# Design review: a minibinder against a Lachnospiraceae nucleotidyltransferase domain protein

The target is a polymerase beta nucleotidyltransferase domain-containing protein from Lachnospiraceae, and the sequence used here may represent a single domain of it.

Target sequence: MCQLVALDINGRTINVASLKVAYIKNIIDNISRCELIDKVVLFGSSLEERCTEDSDIDLAIFGSRSKSKMFGSKSYKEYIKSITSYSGIQDYDILYFDSTKNYDHSIMKDINNGAVLFERVG

The binder is a helical minibinder of 76 residues.

Starting sequence: MSEAQKVIKKHFDLIKKMKNSKEAPDVVFDMMSKVSTLKEEGKYSKEDRAYLAKKEEESFNKNKEVARKLLKRLYI

Computed backbone of the complex, before any changes:
């Protein structure tokens, strides 16, 4: 259990679990490593008071390449390495979606109700 | 073994034997790229998905643990 705290992201305010603030800021700060990323959404317990130190950080990443091409990309690999190596003890659940496709999976409800950490304009 | 299972086995064998756990993410990304290509071609069955889950749950060392956390979901 933890408190929710407000983060200001480009004039928007999102409320996140206090336990994950430093990790979330790191996720945002490293976006520039990969120009292929179009949107990053935080969802799950990182947005809820039920969050604990042992909770995963759940991310949905949308990019302009198919999954196969994105996972072969050096810049995407560098980004994922930069965020997953930040503390060494924090676990992540990172999902990738091609931003040009529509997805009809139950997980999309959670993602669509998530907090947008980054969205590329244009 | 299916083509997907051969890819999965090869990459987990590499992860099992590697000396430096910092190299595991590179192997995982290569595997995920190849498996995603096979899925786009209709060559990734429920049995292949179960095989990947089995390999993820097999216990060996920290290299596999790092790899397993990167493999959580393949969504398309």
């Amino acid at each position: 259990m933890c408190q929710l705290v407000a983060l200001d992201i480009n004039g928007r305010t999102i409320n996140v679990a206090s336990l994950k603030v430093a990790y979330i800021k790191n996720i945002i700060d490293n976006i520039s490593r990969c120009e292929l990323i179009d949107k990053v959404v935080l969802f799950g317990s990182s947005l809820e008071e039920r969050c604990t130190e042992d909770s995963d950080i759940d991310l949905a990443i949308f990019g302009s390449r198919s999954k196969s091409k994105m996972f072969g990309s050096k810049s995407y690999k560098e980004y994922i390495k930069s965020i997953t190596s930040y503390s060494g003890i924090q676990d992540y659940d990172i999902l990738y979606f091609d931003s040009t496709k529509n997805y009809d999976h139950s997980i999309m409800k959670d993602i669509n109700n998530g907090a947008v950490l980054f969205e590329r304009v244009g | 073994m299916s083509e997907a299972q051969k890819v999965i086995k090869k990459h987990f064998d590499l992860i099992k034997k590697m000396k430096n756990s910092k190299e595991a993410p590179d192997v995982v990304f290569d595997m995920m790229s190849k498996v995603s290509t096979l899925k786009e071609e209709g060559k990734y069955s429920k049995e292949d998905r179960a095989y990947l889950a089995k390999k993820e749950e097999e216990s060996f060392n920290k290299n596999k643990e790092v790899a397993r956390k990167l493999l959580k979901r393949l969504y398309i």

The site on the target has a helical part, including K67, S68, F71, Y76, K77, I80, K81 and T84, and a strand running from D91 to F97. Loop residues such as D56 and H105 complete it.

All structures and effects described here are predictions from computation, and none has been tested at the bench. Each variant makes one replacement in the current lead, the best design up to that point, and is compared with it. The first lead is the starting design, which has no reliably predicted position on the target.

## Binder helix 4 and the C-terminus

V66Q exchanges a small, branched side chain on binder helix 4 for a longer amide. With the lead unplaced, the valine has no assignable partners. The replacement leaves predicted binding about unchanged. The glutamine cannot be placed with confidence either, and the starting design stays.

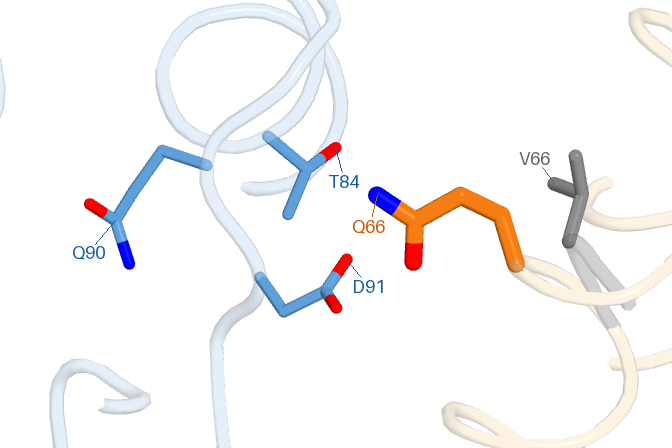
Close-up of V66Q, with the old side chain in gray, the new one in orange and target residues T84, Q90 and D91 in blue. Only one of the repeated predictions is pictured each time, with dashes for its possible hydrogen bonds; the description keeps to bonds found in a majority of the models.

Y75I trades an aromatic ring on helix 4, its contacts likewise unknown, for an aliphatic group. With Y75I, the computed affinity stays roughly where it was. No dependable pose emerges, so this says little about what the position prefers.

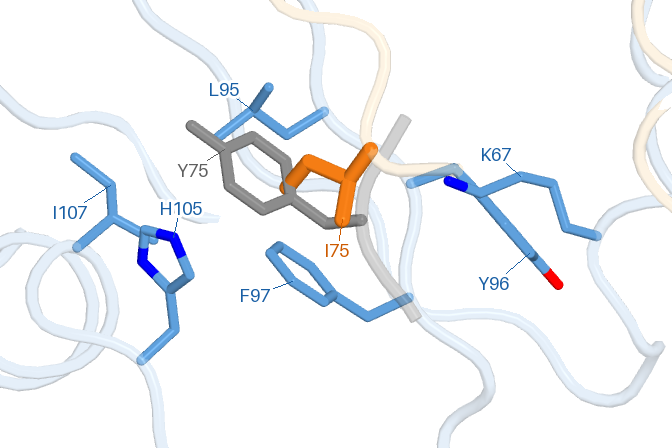
Y75I with target residues K67, L95, Y96, F97, H105 and I107.

The binder's terminal loop residue, which has no established partner, is shortened by one carbon: I76V. The predicted outcome for binding is essentially no change. The binder's placement remains uncertain, and the isoleucine is kept.

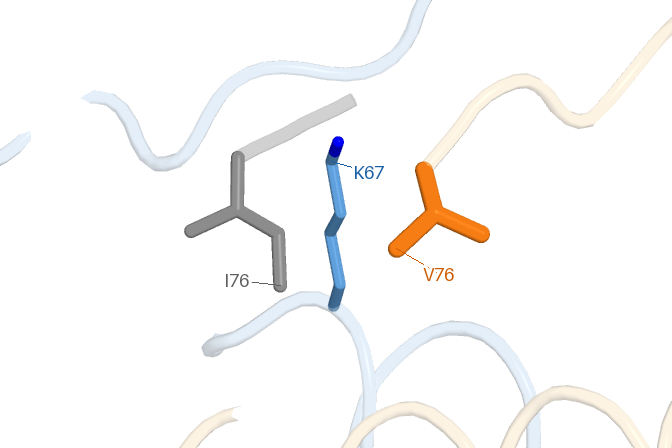
I76V near target K67, with the old binder laid onto the new pose.

## Binder helix 2

F29Y adds a hydroxyl to a helix 2 phenylalanine whose contacts are undefined in the current lead. Should the binder carry F29Y, its affinity is expected to fall. Added polarity may be unwelcome here, but there is no trustworthy pose to confirm that.

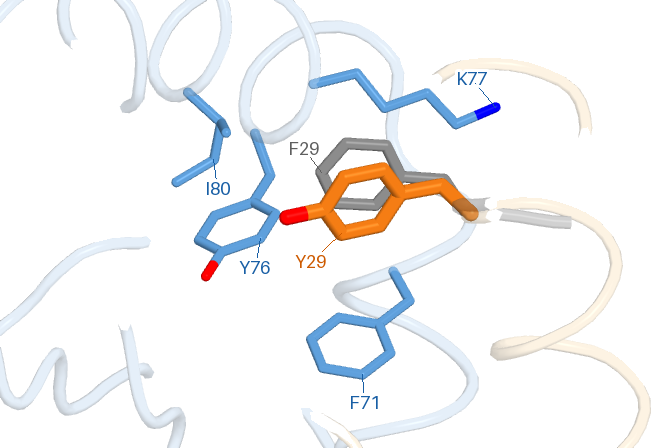
F29Y among target residues F71, Y76, K77 and I80.

S36R puts a long, positively charged side chain in place of a small serine, also without assigned partners. Relative to the current lead, it weakens the modelled association. The variant has no settled pose, so contacts cannot tell whether bulk or charge is responsible.

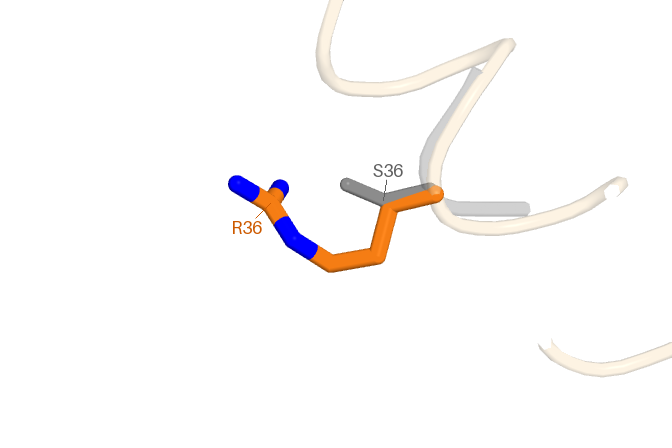
S36R, with the old binder laid onto the new pose and no target residue close enough to draw.

F29E replaces the same unplaced ring at position 29 with a carboxylate. Of the two, the current lead and the F29E variant, the better predicted binder is the lead. Again no contacts can be read, though tyrosine and glutamate together suggest a preference for a nonpolar side chain.

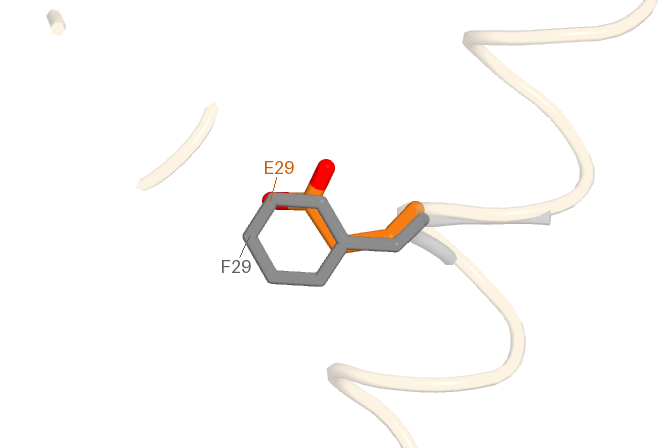
F29E, with the old binder superposed on the new pose and no target residue within drawing range.

## Helix 4 and the target strand

R73N, still made in the starting design, replaces a long, flexible arginine of undetermined contacts with a short, neutral amide. It greatly strengthens predicted binding, and the variant becomes the current lead. The binder now takes a well-defined position. Its N73 hydrogen bonds to the backbone of target I94 and Y96 and rests against target F71 and L95, while its own backbone hydrogen bonds to target K67. An asparagine amide offers both a donor and an acceptor, which suits the exposed backbone of a strand, and this pairing probably fixes helix 4 in place.

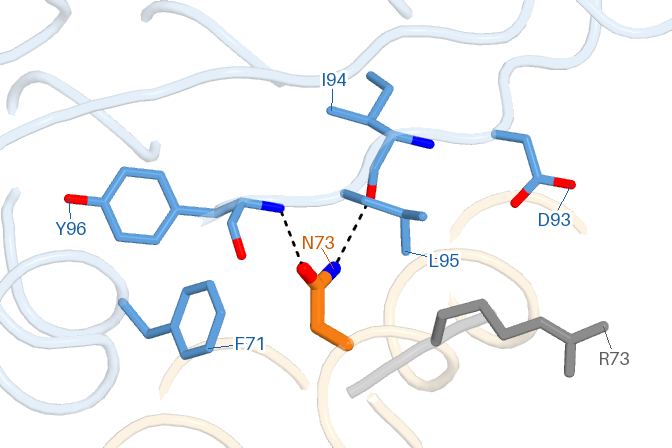
R73N with target residues F71, D93, I94, L95 and Y96.

V66Q is now made in this lead, where the binder's valine lies against target T84. With V66Q, the predicted affinity rises, and the replacement is carried forward alongside R73N. Q66 keeps the T84 contact, reaches target Y92 and hydrogen bonds to its backbone. Binder K69 also gains a salt bridge with target D91. The same replacement makes no clear difference in the starting design, so the extra reach seems to help only once the helix is held beside the strand.

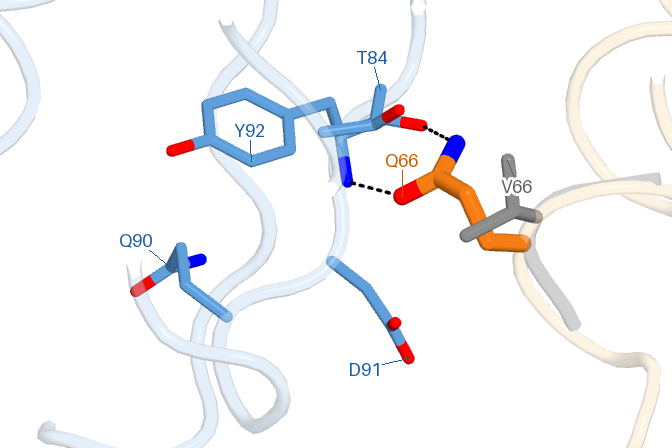
V66Q with target residues T84, Q90, D91 and Y92.

## The helical part of the site

Binder E40, on helix 2, hydrogen bonds to the backbone of target K67 and S68 and to the S68 side chain. It is changed to a hydrophobic residue: E40L. The outcome for predicted binding is a steep decline. The binder loses its defined position, plausibly because a leucine side chain can form none of those bonds.

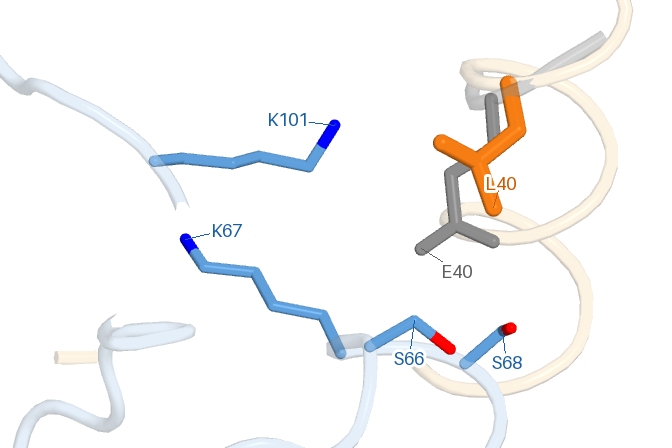
The E40L variant laid onto the earlier design's pose, with target S66, K67, S68 and K101.

E40R keeps the position polar but reverses the charge facing target K67 and S68. Should the binder carry E40R, its affinity is predicted to fall sharply. No reliable pose remains. Arginine donates hydrogen bonds where glutamate accepts them, making it a likely mismatch for backbone NH groups.

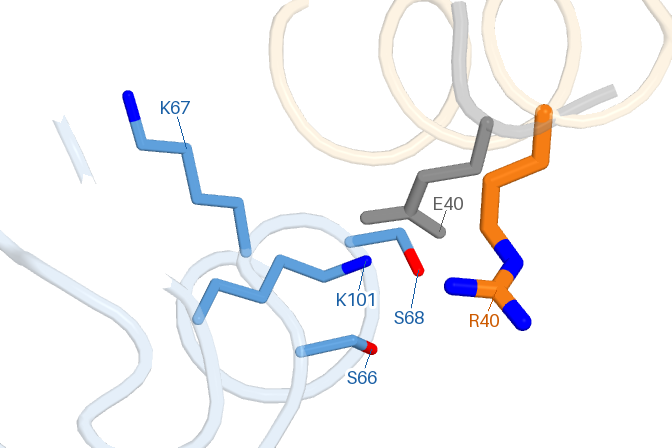
The E40R variant superposed on the earlier design's pose, beside target S66, K67, S68 and K101.

L70F enlarges a helix 4 leucine that only grazes target I80. Relative to the current lead, it severely weakens the computed association. The variant cannot be placed with confidence, a loss that so light a contact does not explain. The rigid ring may not fit the available space, or it may disturb the binder's own helix packing.

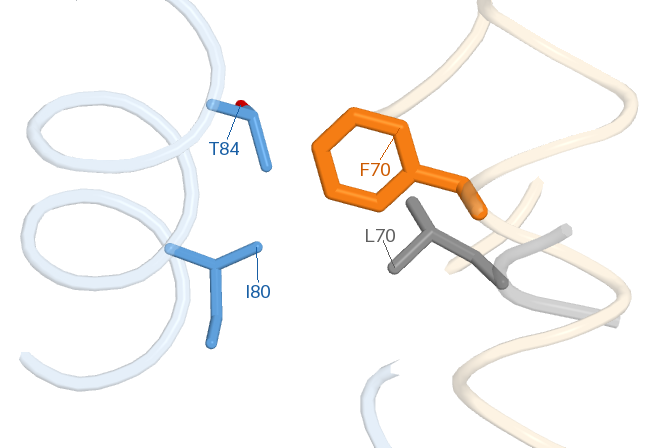
The L70F variant laid onto the earlier design's pose, with target I80 and T84.

E40Q preserves the shape of the glutamate that bonds to target K67 and S68, while removing its charge. Between the current lead and this variant, the lead is by far the better predicted binder. The pose again becomes uncertain. Taken with leucine and arginine, this points to the carboxylate itself, whose charged oxygens can accept several hydrogen bonds at the start of a target helix.

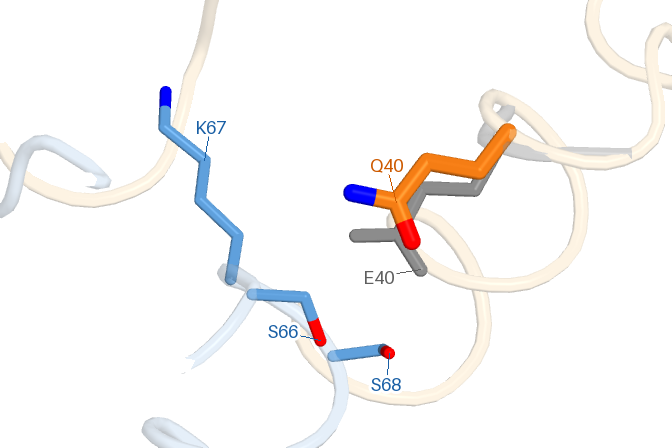
The E40Q variant on the earlier design's pose, next to target S66, K67 and S68.

F29Q substitutes an amide for the binder ring that, in the current lead, nestles among target F71, Y76, K77 and I80. The replacement weakens predicted binding drastically. The complex no longer has a clear arrangement. Those target residues offer aromatic and aliphatic surface, including the lysine's carbon chain, so a need for a nonpolar partner would account for glutamine, glutamate and tyrosine alike.

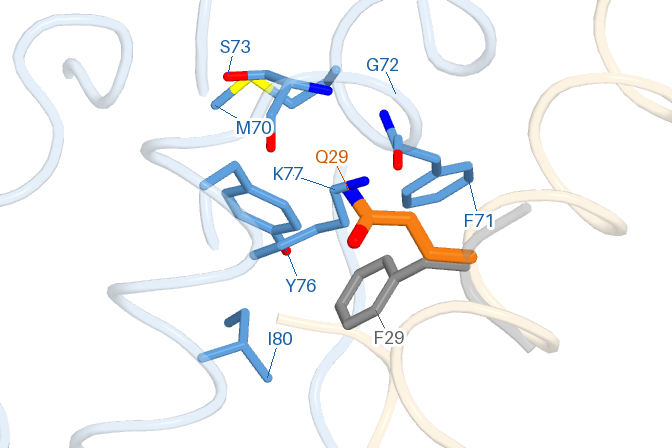
The F29Q variant laid onto the earlier design's pose, with target residues including F71, Y76, K77 and I80.

P25I replaces a helix 2 proline that makes no consistent contact with the target. With P25I, the modelled affinity rises, and this variant becomes the current lead. I25 leans on target K81. Binder D26 gains packing and a salt bridge with target K77, and binder L70 now sits properly against target I80. The benefit may come both from the added nonpolar surface and from a more regular helix once the proline is gone.

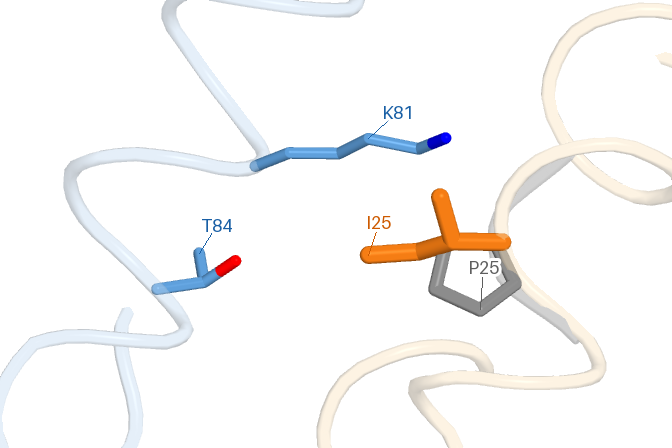
P25I with target residues K81 and T84.

That leucine against target I80 is the next residue changed: L70P. The predicted result is a large drop in binding. The binder has no dependable placement afterward. Proline lacks the backbone NH needed within a helix and probably distorts helix 4 between Q66 and N73. Read together with L70F, this suggests that the position depends on both side-chain fit and an intact helix.

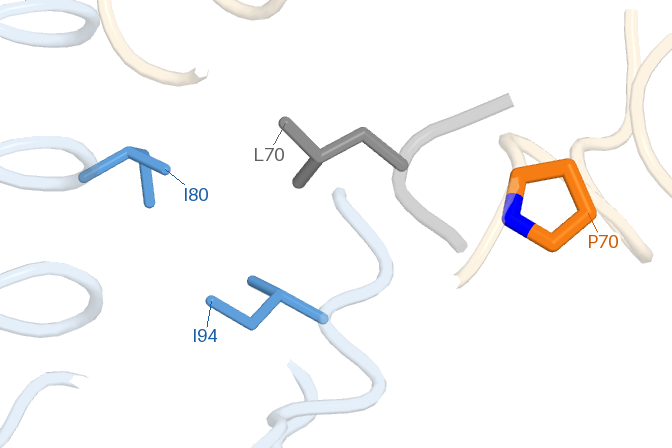
The L70P variant superposed on the earlier design's pose, with target I80 and I94.

## Side chains facing target Y92 to L95

K72W puts a large aromatic group in place of a helix 4 lysine that lies against target D93 and forms a salt bridge with it. Should the binder carry K72W, its affinity is expected to hold about steady, so the lead is retained. W72 gives up D93 and contacts target L95 instead. Either the new packing offsets the loss, or neither interaction contributes much.

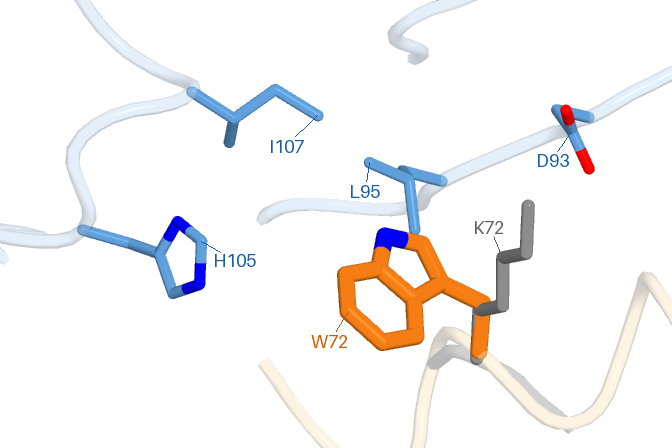
K72W with target residues D93, L95, H105 and I107.

K72E reverses the charge of that same partner of target D93. Relative to the current lead, it does not appreciably alter the predicted association, and the lysine stays. E72 only brushes target L95, while binder L70 picks up a contact with target I94. Both replacements at position 72 suggest that the salt bridge is dispensable, perhaps because water screens it.

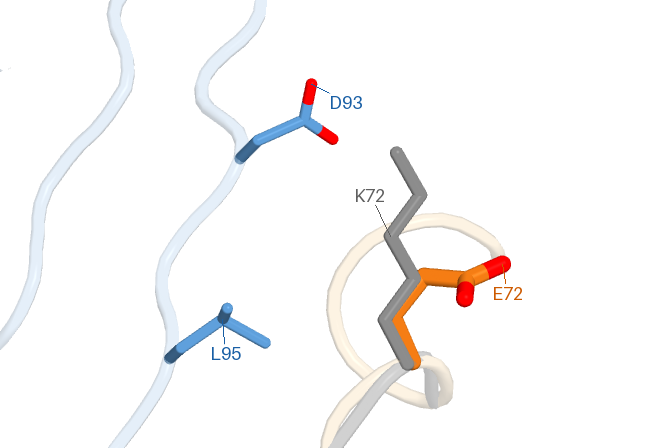
K72E with target residues D93 and L95.

Q66F removes the binder amide that touches target T84 and Y92 and bonds to the Y92 backbone. Of the current lead and the Q66F variant, neither is clearly the better predicted binder, and the glutamine is kept. F66 contacts target I80, T84, Y92 and I94, but the hydrogen bond is gone, as is the packing of binder K69 against target D56 and of binder L70 against target I80. Broader nonpolar contact appears to balance these losses. Unlike valine, both glutamine and phenylalanine reach Y92.

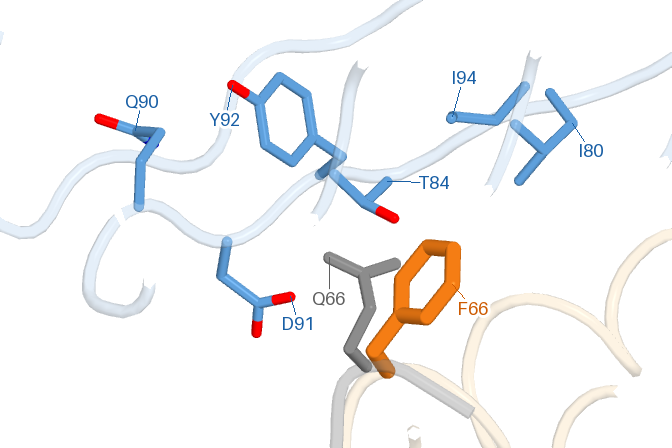
Q66F with target residues I80, T84, Q90, D91, Y92 and I94.

## The interface as a whole

The best design of the series carries R73N, V66Q and P25I. It is predicted to bind far better than the starting design, and its interface is modelled with confidence.

Final sequence: MSEAQKVIKKHFDLIKKMKNSKEAIDVVFDMMSKVSTLKEEGKYSKEDRAYLAKKEEESFNKNKEQARKLLKNLYI

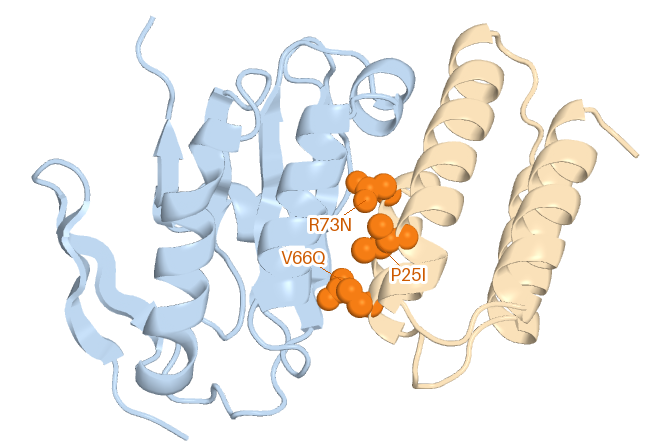
The whole final complex, with the target in pale blue, the binder in pale orange and side chains that differ from the start as orange spheres.

The predictions favor a binder that engages the target's backbone from both helix 2 and helix 4. At binder position 73 they favor asparagine, paired with the target strand at I94 and Y96. At position 40 they favor glutamate, directed at target K67 and S68, where even glutamine is no substitute. The main nonpolar anchor appears to be phenylalanine at position 29, against target F71, Y76, K77 and I80, supported by leucine at position 70.

Around this core, predicted binding benefits from isoleucine at binder position 25 and from a side chain at 66 long enough to reach target Y92, whether amide or aromatic. Position 72 accepts either charge or an aromatic ring. The apparent tolerance at 75 and 76 is less certain, since it is seen only without a defined pose. The choices to avoid in the binder are added polarity at 29, loss of the carboxylate at 40, proline or phenylalanine at 70, and arginine at 73 or, on weaker structural evidence, at 36.